# Fitting a minibinder to a bacterial NYN domain protein

The target is a bacterial NYN domain-containing protein, or possibly one domain of it. Its site is mostly helical, with hydrophobic side chains among charged ones, and includes basic residues on a strand.

Target sequence: MSRVVYVFIDASNLWQAQKVKGKLFDFEKLKKYLKSKFNASELKVFYYTAYPAEGTREYSQDGKHKFFTYLKKGLNFVVRKKELKRIVIHNDGVGDSIQEKGNMDVEMTIDALHNIKKYDTAIFFTGDSDFLALVAYIKNTGKQVHIFSSKNNISQELRTGSNGYCDILNIKEDVWGRDLKHREGKH

Starting binder, 65 residues: MNKRIRLYSLLRDDDSETYQEILKILKKFKISIKQVISLLEDYIEDDPDDEDYKDFIEFLKIVKV

Structure prediction before any mutation:
């Protein structure tokens, strides 16, 4: 039996789970785990990530771009990148503040809809209830939809509106890789 | 190629129902067709050999007018 599985990963959702776990995923093992868990004959992964503009951090973004190349060329992920945009927020009586914006909901929605005839199962790594209408649409076409998120990052409506919910933190230990290091590590 | 003939060809394709449903969703979420075209053209710029969105971009450009 041939089952085609498309996976749509919101990198910020995945990052939040990794921070709580204290470990990074091994993405090659994550790909293999998902292929096995969903009994996929073909598995295609879309990875959606926002990254800081060069010069907005004290460190270079070169390491992130090397990681994106590994995902694309090494693991055959479709990598969708968006540079974070700075937004000035005007606060009455307090002065201006700066926030960064890099939401990729539109990109994920378009990819999922455009490819809908190609897959039998969609997996979303997201907890955002903004996707509830998309999930309902995909299910109504006869496809299976599964949601991965942590229990702290998932809306109740999305959790109950899918064909199945999986807590990212319950993914078996051998899929997780290195411990997260403190970036600012001190002696 | 005449745009009306091309649109008729695209709408007779097995993908035509999908394209129309995407338009409904874009309108429901108040997503600009111009923004989607620009986003998909960036995808092609990043990977010129990827033709997945070629017909859909053409469809959006015809429908937008």
């Amino acid at each position: 039996m041939s089952r085609v599985v498309y996976v749509f990963i919101d990198a910020s959702n995945l990052w939040q789970a990794q921070k709580v776990k204290g470990k990074l995923f091994d993405f090659e093992k994550l790909k293999k785990y998902l292929k096995s868990k969903f009994n996929a004959s073909e598995l295609k992964v879309f990875y959606y990530t926002a990254y800081p503009a060069e010069g907005t951090r004290e460190y270079s973004q070169d390491g992130k771009h090397k990681f994106f190349t590994y995902l694309k060329k090494g693991l055959n992920f479709v990598v969708r990148k968006k540079e974070l945009k700075r937004i000035v927020i005007h606060n009455d009586g307090v002065g201006d503040s700066i926030q960064e914006k890099g939401n990729m909901d539109v990109e994920m929605t378009i990819d999922a809809l455009h490819n809908i005839k190609k897959y039998d199962t969609a997996i979303f790594f997201t907890g955002d209830s903004d996707f509830l209408a998309l999930v309902a649409y995909i299910k109504n076409t006869g496809k299976q939809v599964h949601i991965f998120s942590s229990k702290n990052n998932i809306s109740q409506e999305l959790r109950t509106g899918s064909n199945g919910y999986c807590d990212i933190l319950n993914i078996k230990e051998d899929v997780w890789g290195r411990d997260l290091k403190h970036r600012e590590g001190k002696h | 190629m005449n745009k009306r003939i091309r649109l008729y060809s695209l709408l007779r394709d097995d993908d035509s129902e999908t394209y129309q449903e995407i338009l409904k969703i874009l309108k429901k979420f108040k997503i600009s067709i111009k923004q989607v075209i620009s986003l998909l053209e960036d995808y092609i710029e990043d990977d010129p050999d990827d033709e997945d969105y070629k017909d859909f971009i053409e469809f959006l450009k015809i429908v937008k007018v």

All structures and binding effects here are computed rather than measured, so they may be mistaken. Each design is compared with the parent, the best design so far. Residues belong to the binder unless marked as the target's.

## Helix 2 and its partner helices

Would T18W+F56S tighten or loosen the grip on the target?

Prediction: Loosen it. In the parent, T18 grazes target L113, I116 and K117, while F56 rests against target H114. The mutant cannot be placed reliably, so its contacts offer no explanation.

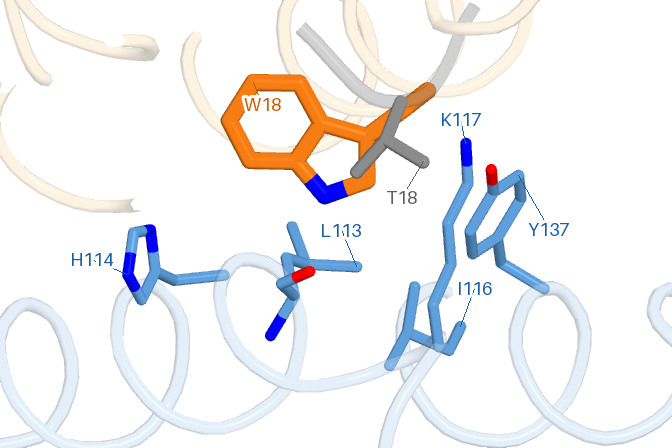
T18W is shown with target L113, H114, I116, K117 and Y137 (old side chain gray, new orange, target blue). The close-ups each come from a single predicted structure, whose polar contacts are dashed; a bond that most other predictions lack is treated as absent in the text.

Does E21A strengthen or weaken the complex?

Prediction: Strengthens it, and this becomes the parent. Alanine keeps the contact with target Y137, suggesting that glutamate's length and charge are unnecessary. L26 gains target V106 and T109, F29 trades target A133 for D105, and V36 and F56 lose their packing.

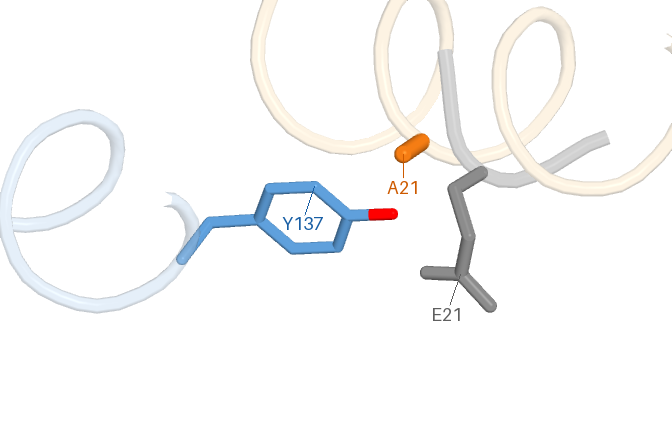
E21A is shown with target Y137.

After D14Q+K28H, does binding go down?

Prediction: Yes, it goes down. Neutral Q14 gives up a salt bridge to target K117 and only brushes it. That loss may outweigh H28 settling against target A133 and a new bridge from D50 to target R80, though neither mutation is tested alone.

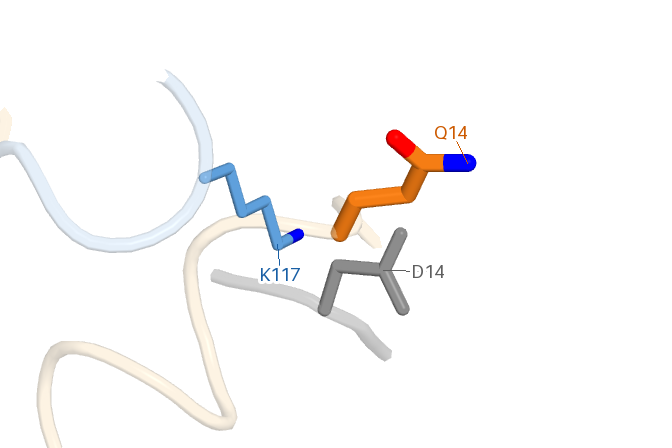
D14Q is shown with target K117.

What is the net effect of I22F+F56Y on binding?

Prediction: Essentially none, so the parent stays. F22 keeps target L113 but loses target H114. On helix 4, Y56 turns a marginal contact into packing with target R80, I110 and D111, hydrogen-bonding to both charged residues. The binder also shifts, and losses such as L26 leaving target V106 and T109 may offset the gains.

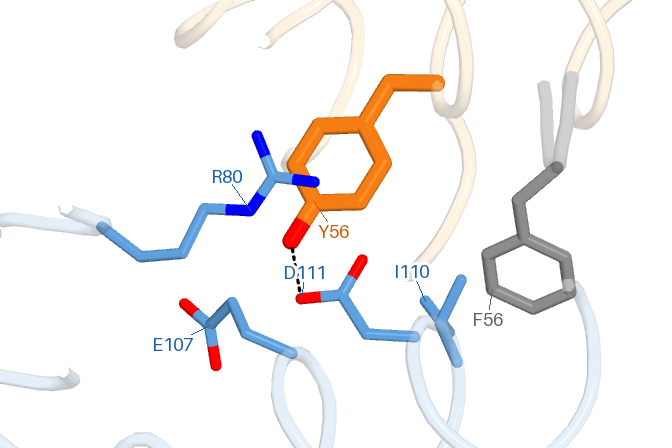
F56Y is shown with target R80, E107, I110 and D111, the old binder overlaid on the new pose.

What would you expect I22F+I31F to do to binding strength, if anything?

Prediction: Probably weaken it greatly. In the parent, I22 lies against target L113 and H114, and loop residue I31 against target V106. Two aromatic rings may be too bulky together, but no dependable arrangement emerges to confirm this.

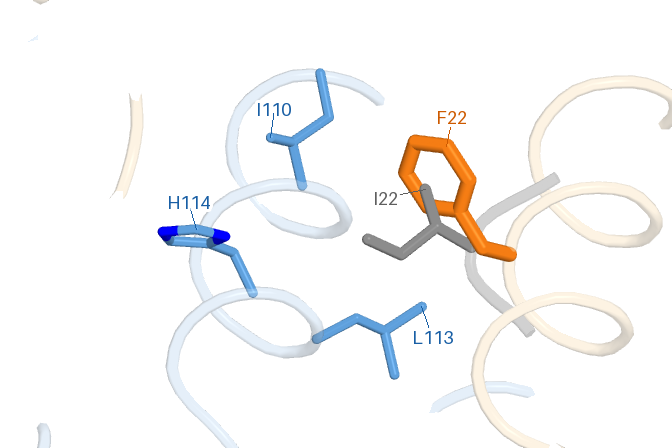
I22F is shown with target I110, L113 and H114.

Would F29M+Y43F tighten or loosen the grip?

Prediction: Tighten it, and both mutations carry forward. Position 29 still meets target D105, V106 and T109, and position 43, on helix 3, still meets target R80 and E107. D50 gains a salt bridge to target R80, and D52's hydrogen bond to target H114 is no longer a backbone one. Flexible methionine or the missing hydroxyl might ease the fit.

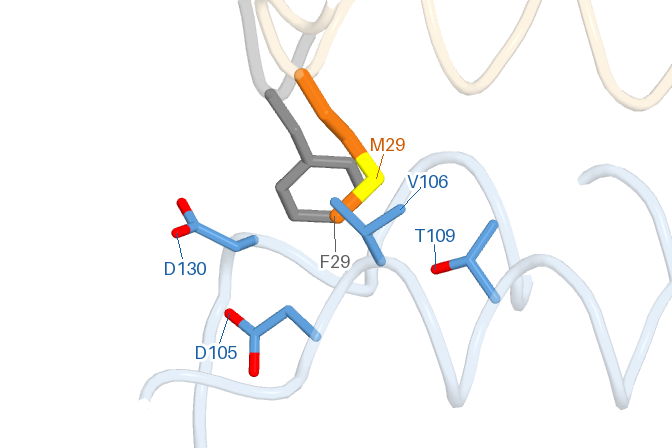
F29M is shown with target D105, V106, T109 and D130.

## Along helix 2

Does T18W alone strengthen or weaken the complex?

Prediction: Weakens it greatly. T18 lightly touches target L113, H114, I116 and K117, whereas the tryptophan design finds no convincing placement. The large indole ring probably lacks room.

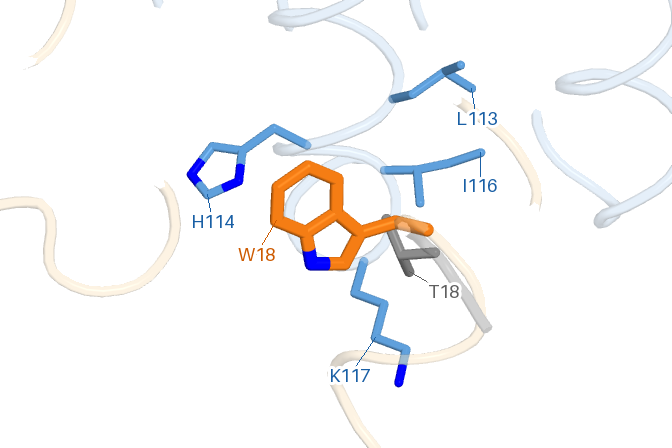
T18W is shown with target L113, H114, I116 and K117.

After L26M+D50S, does binding fall?

Prediction: Yes, it falls. L26 nestles against target V106, T109 and I110, while M26 holds no stable contact. At loop position 50, the salt bridge to target R80 becomes a hydrogen bond. Either the lost packing or the lost charge could be responsible.

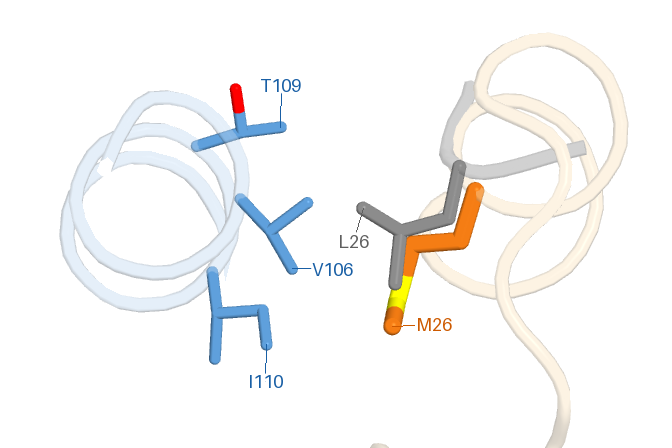
L26M is shown with target V106, T109 and I110.

What is the net effect of D15P+E17D?

Prediction: A large loss in binding. D15 and E17 only skim target K117 and Y137, respectively, yet the mutant has no trustworthy bound structure. Proline and aspartate both tend to be poor helix formers, so helix 2 may be disturbed.

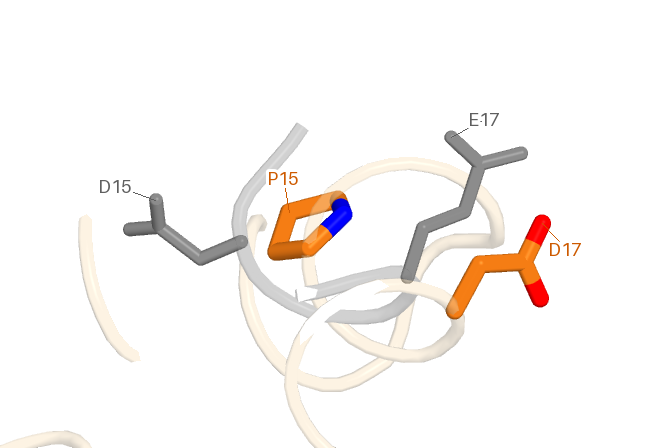
D15P+E17D is shown, with no target residue near enough to draw.

What, if anything, would you expect K28I to do to binding?

Prediction: Probably weaken it. Both side chains merely graze target A133. Nearby, L26 loses target T109, and M29 loses target D105 and V106, although V36 and D52 gain contacts. Beta-branched isoleucine may unsettle this end of the helix.

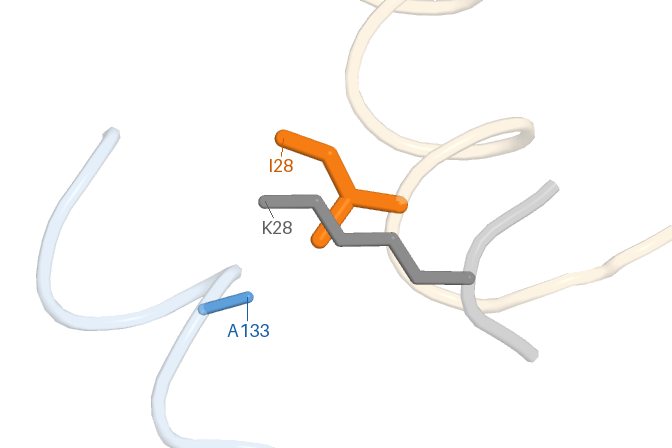
K28I is shown with target A133.

## Around target I110 and L113

Would Y53L tighten or loosen the grip?

Prediction: Loosen it sharply. Y53, on helix 4, lies against target I110 and H114 and hydrogen-bonds to target D111. Leucine has neither ring nor hydroxyl, which may be why the mutant cannot be placed with confidence.

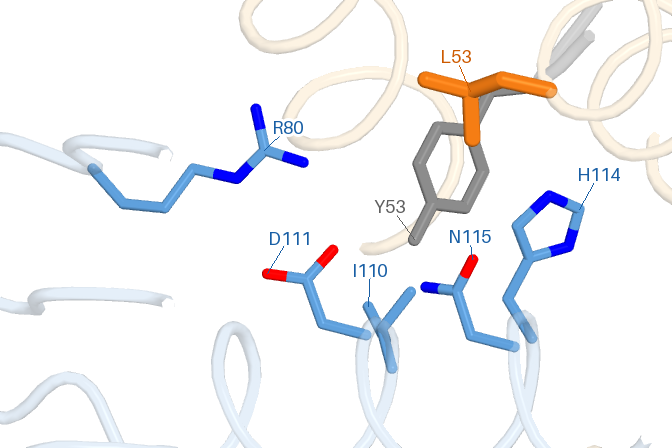
Y53L is shown with target R80, I110, D111, H114 and N115.

Does L26A+F56L strengthen or weaken the complex?

Prediction: Weakens it greatly, leaving the binder's position uncertain. In the parent, L26 covers target V106, T109 and I110, while F56 has no lasting target contact. Shortening L26 plausibly leaves a gap, but F56L could also affect the binder's own fold.

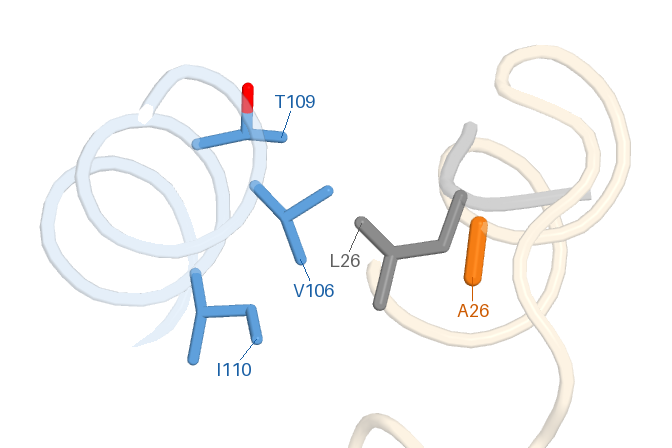
L26A is shown with target V106, T109 and I110.

After I25F+F43M, does binding go down?

Prediction: No, it goes up, giving a new parent. I25 packs only against target Y137, whereas F25 also reaches target T109, L113, A133 and L134. M43 keeps target R80 and E107, while L26 loses target T109 and D52 its hydrogen bond to target H114. The ring appears to fill a largely hydrophobic patch, though either mutation may contribute.

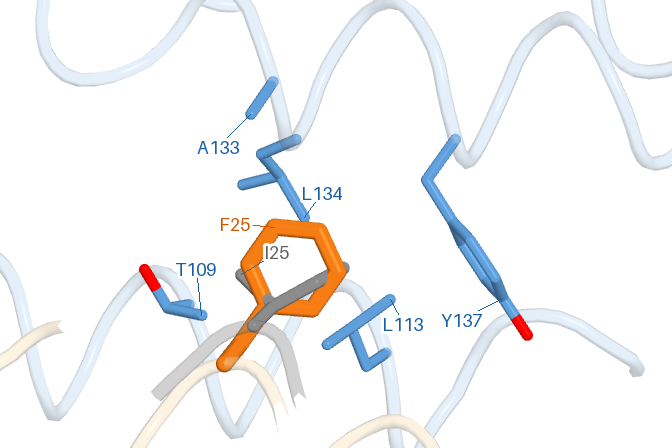
I25F is shown with target T109, L113, A133, L134 and Y137.

## The charged rim and adjoining helix 2 contacts

What is the net effect of T18I on binding?

Prediction: Little or none, and the parent stays. Isoleucine turns threonine's light touch into packing against target I116 and K117, and D52 now leans on target H114. These extra contacts bring no evident benefit.

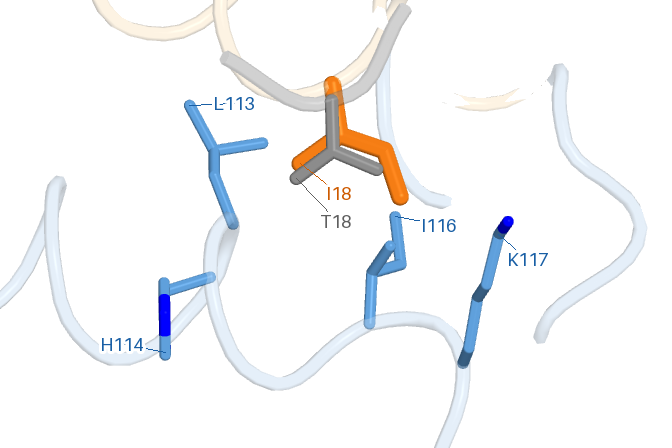
T18I is shown with target L113, H114, I116 and K117.

How would you expect M29F+D52Y to affect binding, if at all?

Prediction: Probably weaken it greatly. F29 meets target D105, V106 and T109, just as methionine does. Y52 rests on target H114 but forfeits the salt bridge to target K118. The lost charge pair, the stiffer side chain at 29, or both could account for this.

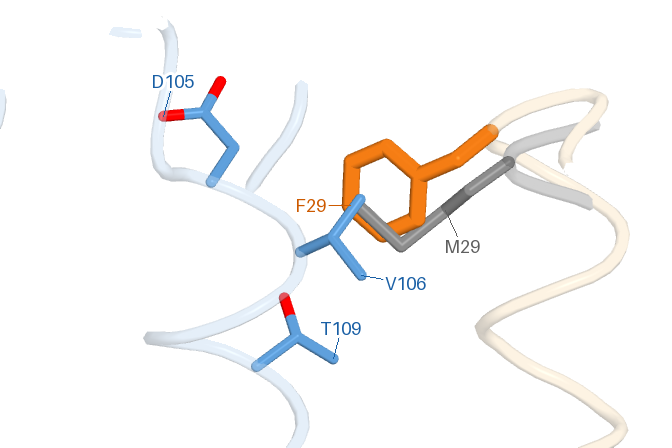
M29F is shown with target D105, V106 and T109.

Would L39E tighten or loosen the grip?

Prediction: Loosen it sharply. L39, on helix 3, lies against target E107. Glutamate forms a salt bridge with target K82 but brings its negative charge close to that of target E107, and M29 loses target T109. Repulsion and lost packing likely outweigh the bridge.

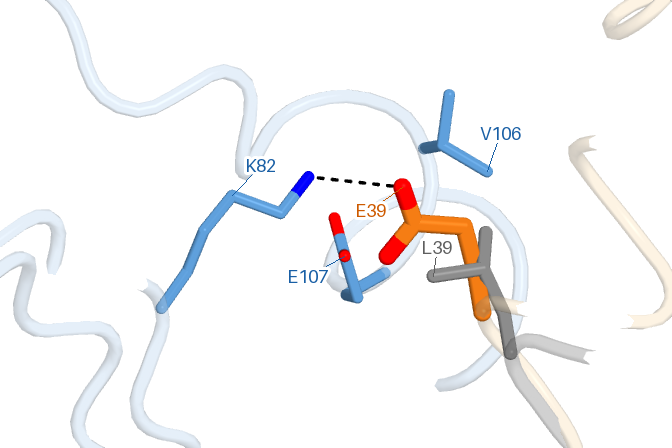
L39E is shown with target K82, V106 and E107.

Does T18E strengthen or weaken the complex?

Prediction: Weakens it. Where threonine makes only glancing contact, glutamate presses against target L113, I116 and K117 and forms a salt bridge with the lysine. These contacts do not explain the decline; stripping water from a charge beside hydrophobic residues is one possible cost.

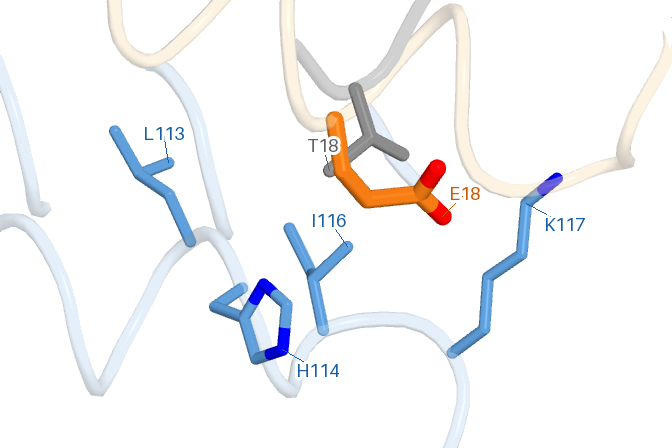
T18E is shown with target L113, H114, I116 and K117.

After Y19I+F25M, does binding drop?

Prediction: Yes, it drops steeply. I19 loses tyrosine's faint contact with target H114. M25 keeps target T109, L113, A133 and L134 but misses target Y137, while D52 gains a backbone hydrogen bond to target H114. Aromatic packing at 25 may matter, though Y19I could also be responsible.

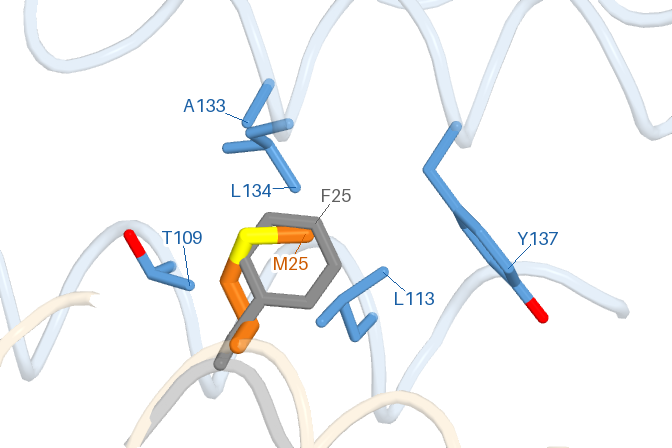
F25M is shown with target T109, L113, A133, L134 and Y137.

## The whole interface

The best design carries E21A+I25F+F29M+Y43M relative to the start. It is predicted to bind far better, and its interface is modelled with confidence.

Final sequence: MNKRIRLYSLLRDDDSETYQAILKFLKKMKISIKQVISLLEDMIEDDPDDEDYKDFIEFLKIVKV

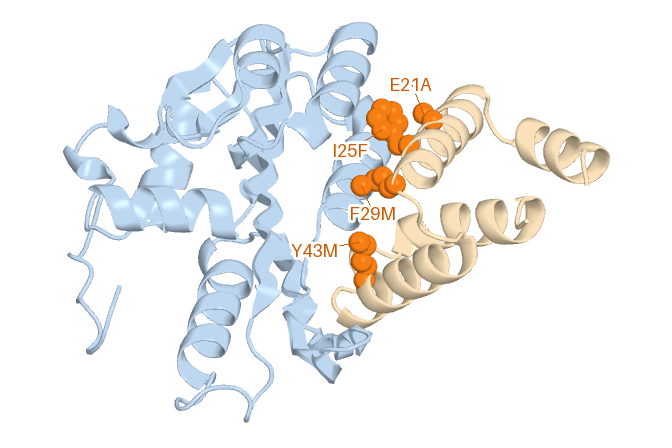
The final complex shows the target in pale blue, the binder in pale orange and the changed side chains as orange spheres.

The predictions favor a hydrophobic face on helix 2: small A21 against target Y137, aromatic F25 across the patch around target L113 and L134, and flexible M29 by target V106 and T109. Aliphatic I22, L26 and loop residue I31 meet target L113, I110 and V106, respectively. Helix 3 adds uncharged L39 and M43 against target E107, and L40 against target I110.

They also favor tyrosine at 53, which combines packing with a hydrogen bond to target D111, and aspartates at 14, 50 and 52 facing target K117, R80 and K118. Several of these preferences rest only on paired mutations.

The predictions most clearly disfavor tryptophan or glutamate at 18, isoleucine at 28, a negative charge at 39 and leucine at 53. Less certainly, they argue against shortening L26 or putting poor helix formers into helix 2.